Tuning a nanobody against a DUF2190 family protein

The surface this nanobody covers is a patch of strands and adjoining loops on a DUF2190 family protein from Moraxellaceae, shown here as what may be one domain. Every structure and binding verdict below is a computed prediction, and none has been measured.

Target sequence: MANTTKSAIVAVTMLAMSELIGNRFVSAKGKQATADDPIFGIVPVDAKQGESVAVEILGVGIVESGGAIERGDKVGSDAQGCAVKSETGQFIALSSASGANEPVKVLLR

Starting nanobody: QVQLVESGGGLVQPGRSLRLSCAASGYISKLSKMAWYRQAPGKQRELVASILGVEYPNYADSVKGRFTISRDNGKNTVYLQMNSLKPEDTAVYYCNVNSLDYWGQGTQVTVSS

A model of the two together, with the target as the first chain:
């Protein structure tokens, strides 16, 4: 299986306002994103509440899927901060997932 | 059904290394996220490391820089390379497939002088 390319990522430091699970979406409130949250970015590593964490906000990031996704789908967050196909999603999937809990490349912007 | 078999534990001196293996048996075509947990006597089971696919690991703060999780591409086997072992790493180590209620019997790791 070919490993897909991760392009340069702009990241900003954010204070984790809750426990954050890596490779999932985070909201601008510093909490793991839920469904319908405006998504701030991707947290690439786990963080505990009160820790400073780098959040990827621009470029190509890796997010854990919450269900099946096809390249080109619009994606947003599910209730756990995982990427799901969504007609109103903020981001575009650049790779596919056959089901939940797989890596998906997403274009952040 | 998936069955999980951990191996590679043992008694070692502080500063030494061990490599744990977890083989998932049964018919599964793909595992997306696998993790290692540990439980010391009298303590809650804690996440040690997880890996999403084959390239995206995450680690507990207490093991960062010392432990490396890896997964054989195309096989249902995950490994935990544990370097620079400390007595506080003493525990039964369990592997788990992503939030499923499939746990193995665990493998004992004892770090003692």
């Amino acid at each position: 299986m070919a490993n897909t390319t991760k392009s340069a990522i702009v990241a900003v430091t954010m204070l984790a306002m809750s426990e954050l699970i890596g490779n999932r979406f985070v909201s601008a409130k510093g909490k793991q994103a839920t469904a319908d949250d405006p998504i701030f970015g991707i947290v690439p590593v786990d963080a505990k509440q009160g820790e400073s964490v780098a959040v990827e906000i621009l470029g190509v990031g890796i997010v854990e899927s919450g269900g099946a996704i096809e390249r080109g789908d619009k994606v947003g967050s599910d209730a756990q901060g995982c990427a799901v196909k969504s007609e109103t999603g903020q981001f575009i999937a650049l790779s596919s997932a056959s089901g939940a809990n797989e890596p998906v490349k997403v274009l952040l912007r | 059904q998936v069955q999980l078999v951990e191996s590679g534990g043992g008694l070692v001196q502080p500063g030494r290394s061990l490599r744990l293996s977890c083989a998932a048996s049964g018919y599964i075509s793909k595992l997306s996220k696998m993790a290692w947990y540990r439980q010391a006597p009298g303590k809650q089971r804690e996440l040690v490391a997880s890996i999403l696919g084959v390239e995206y690991p995450n680690y507990a703060d207490s093991v960062k820089g010392r432990f490396t999780i890896s997964r054989d591409n195309g096989k249902n086997t995950v490994y935990l390379q544990m370097n620079s072992l400390k007595p506080e790493d003493t525990a039964v180590y369990y592997c788990n497939v992503n939030s499923l209620d499939y746990w193995g019997q665990g493998t004992q790791v004892t770090v003692s002088s």

Residues are numbered sequentially along each chain, not by an antibody scheme. All mutations are in the binder, and each design is made from and compared with the incumbent, the best design so far.

1. What does Leu52Ser do to a CDR2 side chain that lies against target Asn23, Glu64, Glu102 and Pro103? Predicted affinity is lower, and the starting design stays. The variant cannot be placed reliably on the target. Serine is small and polar, so it probably leaves empty the space that leucine fills.

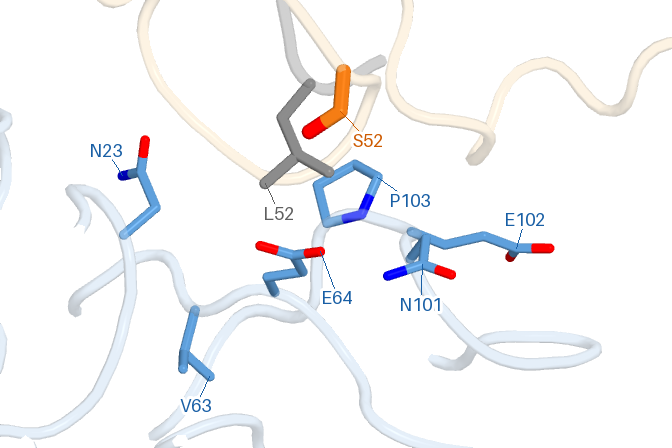
Leu52Ser is overlaid on the earlier pose near target Asn23, Glu64, Glu102 and Pro103, with the old side chain gray, the new one orange and target residues blue. Throughout, dashed lines are the polar contacts of just the one model drawn; the description keeps to bonds found in a majority of the models.

2. In CDR3, Asn98 touches and hydrogen-bonds to target Asn101; what follows from Asn98Pro? The result is a large predicted gain, and this design becomes the incumbent. Proline only grazes Asn101, but binder Lys33 now packs against target Glu64 and Asn101, and binder Ser29 hydrogen-bonds to target Glu102. Proline restricts the backbone and may help seat the neighboring CDR1, which would outweigh the lost hydrogen bond.

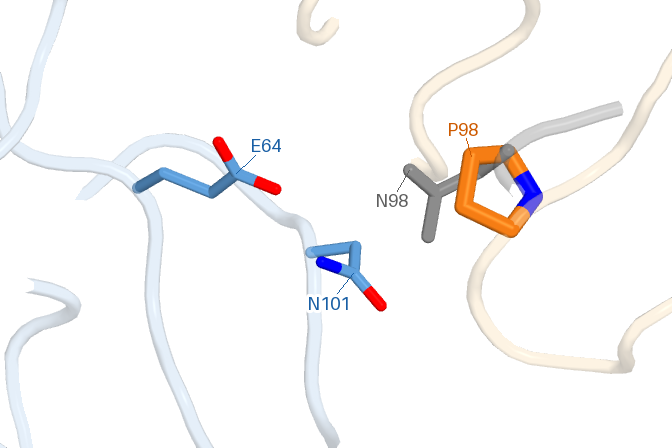
Asn98Pro is shown with target Glu64 and Asn101.

3. Leu31 in CDR1 rests on target Glu102, so how does Leu31Lys fare? It brings a predicted loss, and leucine stays. Lysine keeps the Glu102 contact and adds a hydrogen bond to the backbone of target Ser96. These contacts look helpful and do not explain the result.

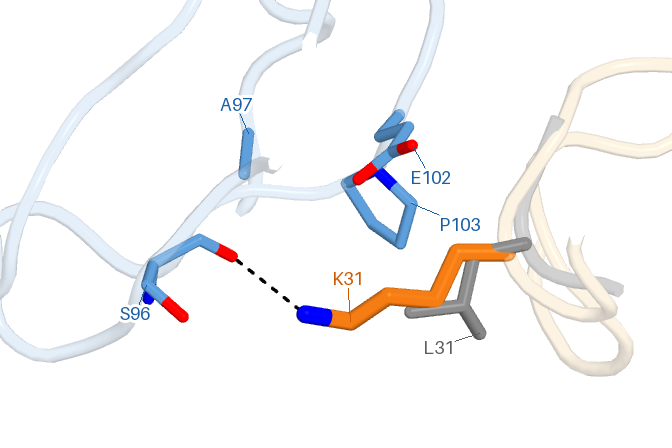
Leu31Lys is shown with target Ser96, Glu102 and Pro103.

4. What happens when Pro98Asp replaces the proline that brushes target Asn101? Predicted affinity is much lower. Aspartate sits close to target Glu64, and binder Lys33 loses its packing against Glu64 and Asn101. Repulsion between the two carboxylates probably adds to the cost of giving up proline.

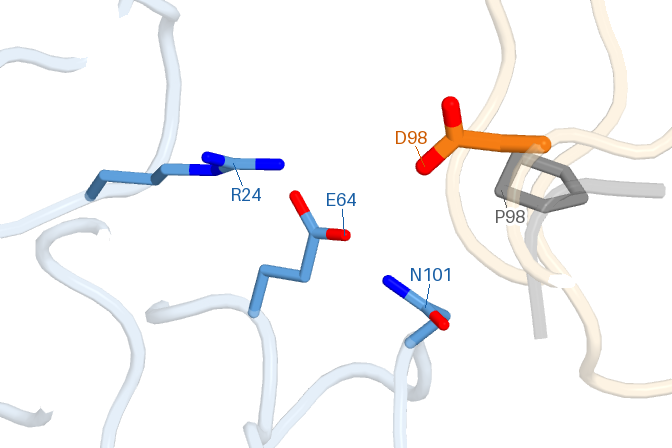
Pro98Asp is shown with target Arg24, Glu64 and Asn101.

5. Ser32 lightly touches target Asn101 and Glu102, while Tyr56 lies on target Ile62 and Pro103. Lys33, though near the like-charged target Arg24, forms a salt bridge with Glu64 and a backbone hydrogen bond with Asn101. How does Ser32Asn + Lys33Gln + Tyr56Val compare? The predicted loss is large, and no dependable complex emerges. Glutamine cannot form the salt bridge and valine covers less than tyrosine, but the blame cannot be divided.

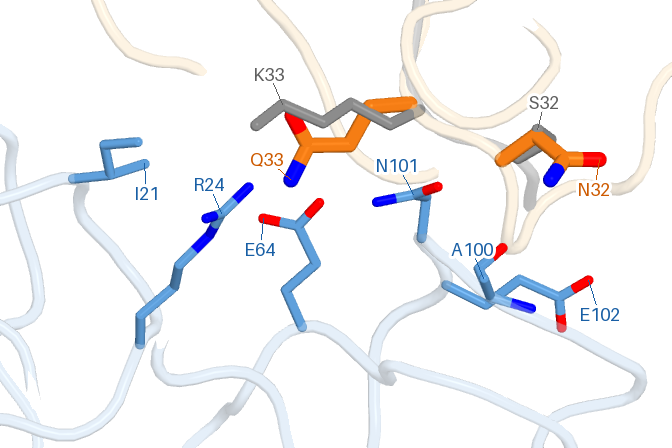
Lys33Gln and Ser32Asn are overlaid on the earlier pose near target Arg24, Glu64, Asn101 and Glu102.

6. Ser29 hydrogen-bonds to target Glu102, Asn58 touches target Val45 and bonds to the backbone of Asp46, and Tyr59 skims Asp46. What comes of Ser29Gln + Asn58Val + Tyr59Trp? Predicted affinity is far lower, with the binder's position left uncertain. Valine has no side-chain group for hydrogen bonding, which is one plausible cost, although either other mutation could contribute.

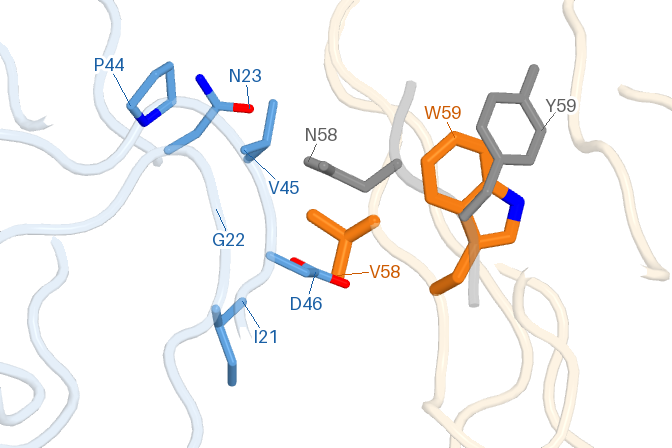
Asn58Val and Tyr59Trp are shown with target Asn23, Val45 and Asp46.

7. What is the effect of Glu55Asp + Tyr56Val + Pro98Leu, given that Glu55 has no lasting contact, Tyr56 covers target Ile62 and Pro103, and Pro98 grazes target Asn101? It is a large predicted loss, and the model finds no convincing arrangement. Removing the aromatic ring and the proline could each do harm, but this design does not separate them.

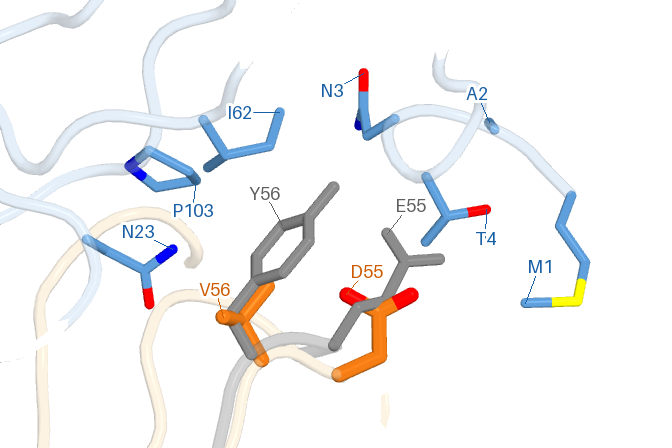
Tyr56Val and Glu55Asp are overlaid on the earlier pose near target Asn3, Ile62 and Pro103.

8. Leu52 still sits among target Asn23, Glu64, Glu102 and Pro103; how does Leu52Val perform? Predicted affinity is much lower, and the binding geometry is unresolved. Valine is hydrophobic but shorter, and it branches next to the backbone. Together with the serine result, this suggests that the site needs leucine's reach and shape.

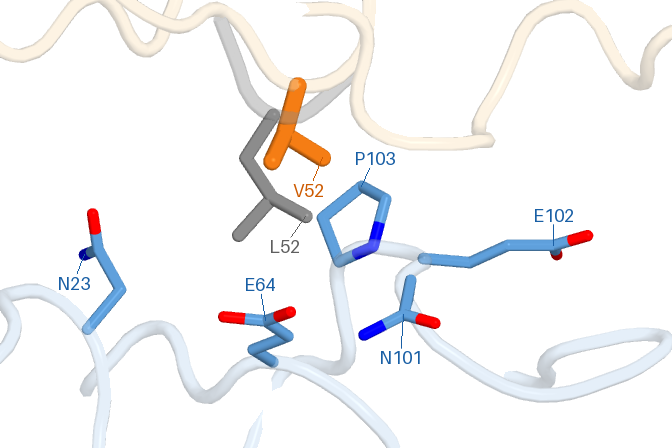
Leu52Val is overlaid on the earlier pose near target Asn23, Glu64, Glu102 and Pro103.

9. Leu31 leans on target Glu102, Asn58 meets target Val45 and Asp46, and Leu100 has no regular partner. Where does Leu31Glu + Asn58Arg + Leu100Arg land? Predicted affinity is higher, and all three mutations enter the incumbent. Arg58 forms a salt bridge with target Asp46 and packs against Ile21, Glu31 touches target Glu102 and Pro103, and Arg100 stays clear. Binder Leu52 trades target Asn23 for Asn101, while the Ser29 hydrogen bond and Lys33's packing on Glu64 disappear. The new salt bridge is an appealing explanation, but it is not tested alone.

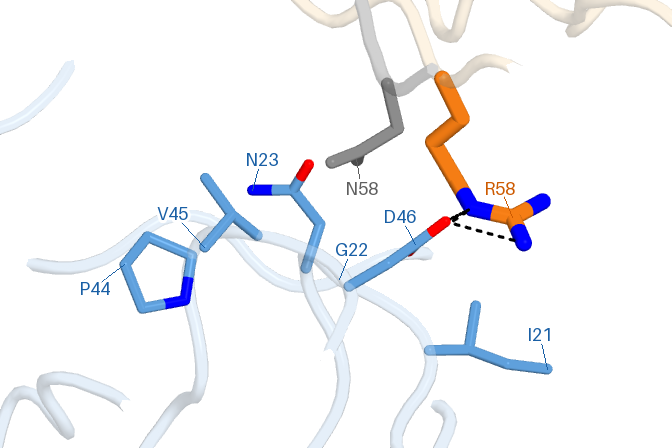
Asn58Arg is shown with target Ile21, Val45 and Asp46.

10. Glu55 now touches target Ala2, Tyr56 lies over target Ile62 and Pro103, and Tyr59 is at the edge of target Asp46. What does Glu55Asp + Tyr56Leu + Tyr59Gly yield? A large predicted loss follows. Asp55, Leu56 and Gly59 make only faint contacts. Binder Glu31 leaves target Pro103, though binder Asp61 gains packing on target Lys48. Leucine may be a poor substitute for a flat ring against proline, and glycine may also loosen the binder's backbone.

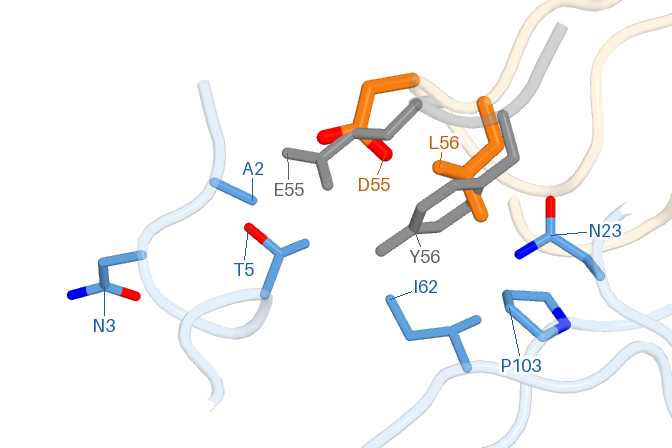
Tyr56Leu and Glu55Asp are shown with target Ala2, Asn23, Ile62 and Pro103.

11. Glu31 contacts target Glu102 and Pro103, Arg58 holds target Ile21 and Asp46, and Pro98 just reaches target Asn101. How does Glu31Lys + Arg58Asn + Pro98Asn turn out? Predicted affinity is far lower, and the binder shifts. Lys31 keeps the same neighbors, Asn58 bonds to the backbone of target Pro44, and Asn98 packs on Asn101. Binder Ser99 gains a hydrogen bond to target Glu64, but binder Lys33 and Leu52 lose their packing on Asn101, and binder Asp61 loses a salt bridge with target Lys48. Reversing the helpful proline mutation is a likely contributor.

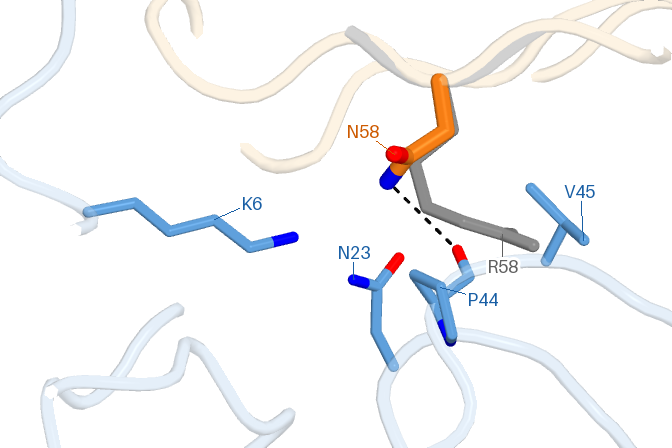
Arg58Asn is shown near target Pro44 and Val45, with the old binder laid onto the new pose.

12. With Glu31 against target Glu102 and Pro103, what does the charge reversal Glu31Arg do? It gives a predicted loss, so glutamate stays. Arginine retains both contacts and adds a salt bridge with Glu102. The contacts do not account for the outcome, and an extra ion pair evidently need not improve a prediction.

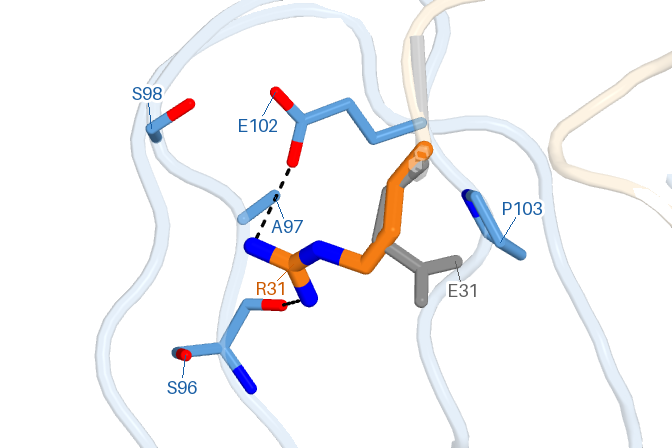
Glu31Arg is shown with target Ser96, Glu102 and Pro103.

13. Ser32 brushes target Asn101 and Glu102, Lys33 pairs with target Glu64 and Asn101, and Leu52 fits against those three and Pro103. What results from Ser32Thr + Lys33Asp + Leu52Met? The predicted loss is large, and the model cannot settle on a placement. Aspartate would put a negative charge beside Glu64, and methionine may fit less well than leucine. Neither effect is isolated.

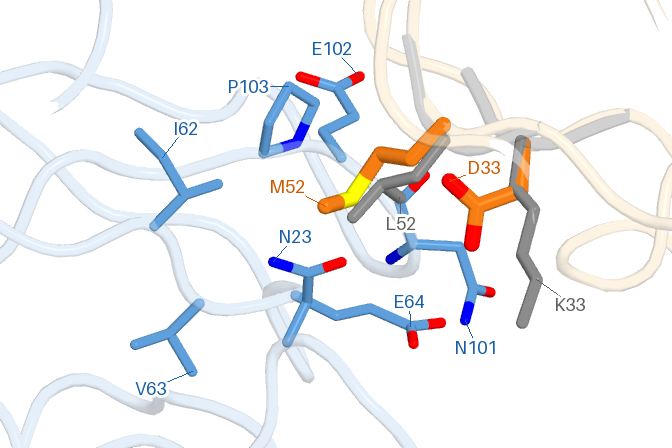
Leu52Met and Lys33Asp are overlaid on the earlier pose near target Glu64, Asn101, Glu102 and Pro103.

14. Glu31 lies on target Glu102 and Pro103, Ser32 is in light contact with target Asn101 and Glu102, and Val54 has no steady partner. How does Glu31Lys + Ser32Trp + Val54Glu fare? This is a predicted gain, and the design takes over as incumbent. Lys31 hydrogen-bonds to the backbone of target Ser96, both it and Trp32 pack against Glu102, and Glu54 remains off the target. Tryptophan's broad ring may supply useful surface. Lysine made the same contacts in design 3 without benefit, so the gain may depend on its companions.

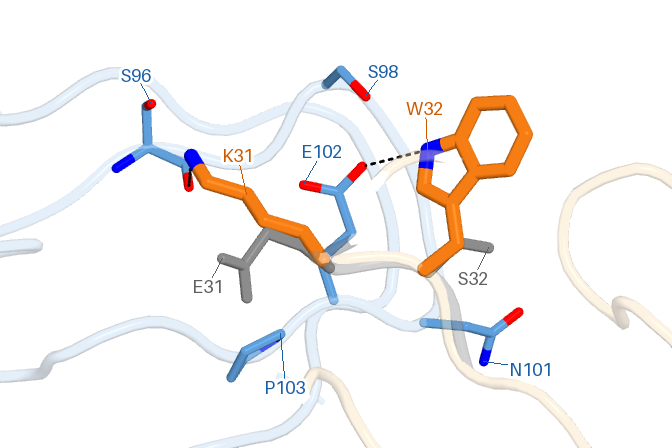
Glu31Lys and Ser32Trp are shown with target Ser96, Asn101, Glu102 and Pro103.

15. Gly53 in CDR2 only just meets target Pro103; what does Gly53Asp change? Predicted affinity is much lower, and no trustworthy complex is found. Aspartate may crowd Pro103, or the loop may need a backbone shape that glycine adopts more easily.

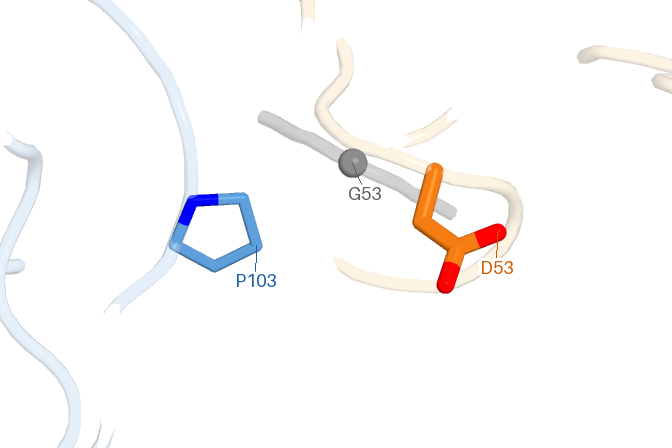
Gly53Asp is overlaid on the earlier pose beside target Pro103.

16. Lys31 contacts target Ser96 and Glu102, Arg58 engages target Ile21 and Asp46, and Ser99 rests on target Asn101. What is the net effect of Lys31Tyr + Arg58Asn + Ser99Arg? Predicted affinity is about unchanged, and the incumbent stays. Tyr31 keeps only the Glu102 contact, and Asn58 hydrogen-bonds to target Asn23 and the Asp46 backbone. Arg99 forms a salt bridge with Glu102 and bonds to the backbone of target Ala100, while binder Asp61 loses its salt bridge with target Lys48. Gains and losses may cancel, and Arg58 appears replaceable in this combination.

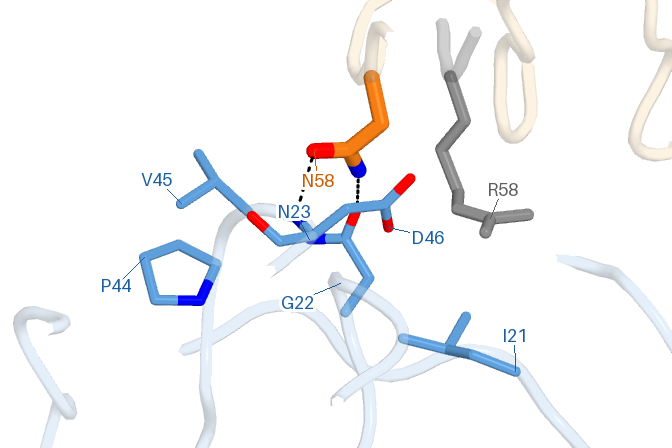
Arg58Asn is shown with target Ile21, Asn23, Val45 and Asp46.

The best design overall is design 14. It differs from the start by Leu31Lys + Ser32Trp + Val54Glu + Asn58Arg + Asn98Pro + Leu100Arg, with a confidently modelled interface and much higher predicted affinity.

Final nanobody: QVQLVESGGGLVQPGRSLRLSCAASGYISKKWKMAWYRQAPGKQRELVASILGEEYPRYADSVKGRFTISRDNGKNTVYLQMNSLKPEDTAVYYCNVPSRDYWGQGTQVTVSS

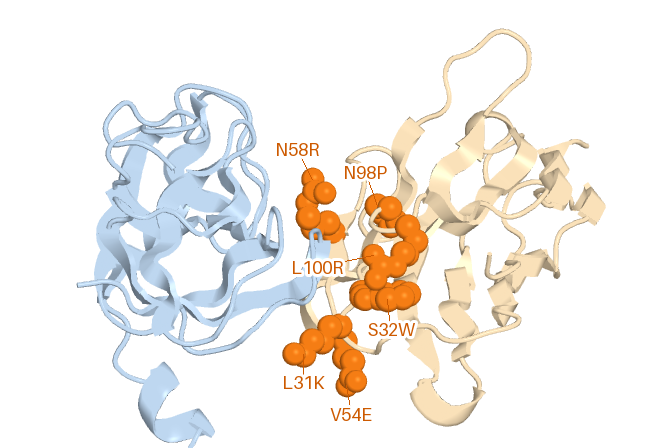
The final complex is shown with the target pale blue, the binder pale orange and the side chains that differ from the start as orange spheres.

The predictions favor a binder that covers target Glu64 and the strand from Asn101 to Pro103. Single mutations give the firmest guidance: leucine at binder position 52 to fill the space between them, glycine at 53 beside Pro103, and proline at 98, where an acid near Glu64 is disfavored. Combined mutations suggest keeping Lys33 for its salt bridge with Glu64 and aromatic Tyr56 over target Ile62 and Pro103.

Around that core, the favored design sets Trp32 and Lys31 against target Glu102, Arg58 against target Asp46, and Asp61 against target Lys48. Position 58 can also take hydrogen-bonding asparagine, and the choice at 31 seems to depend on context. The predictions argue against shrinking the side chains at 52 and 56, putting an acid at 33, 53 or 98, or adding positive charge at 31 merely because target Glu102 is nearby.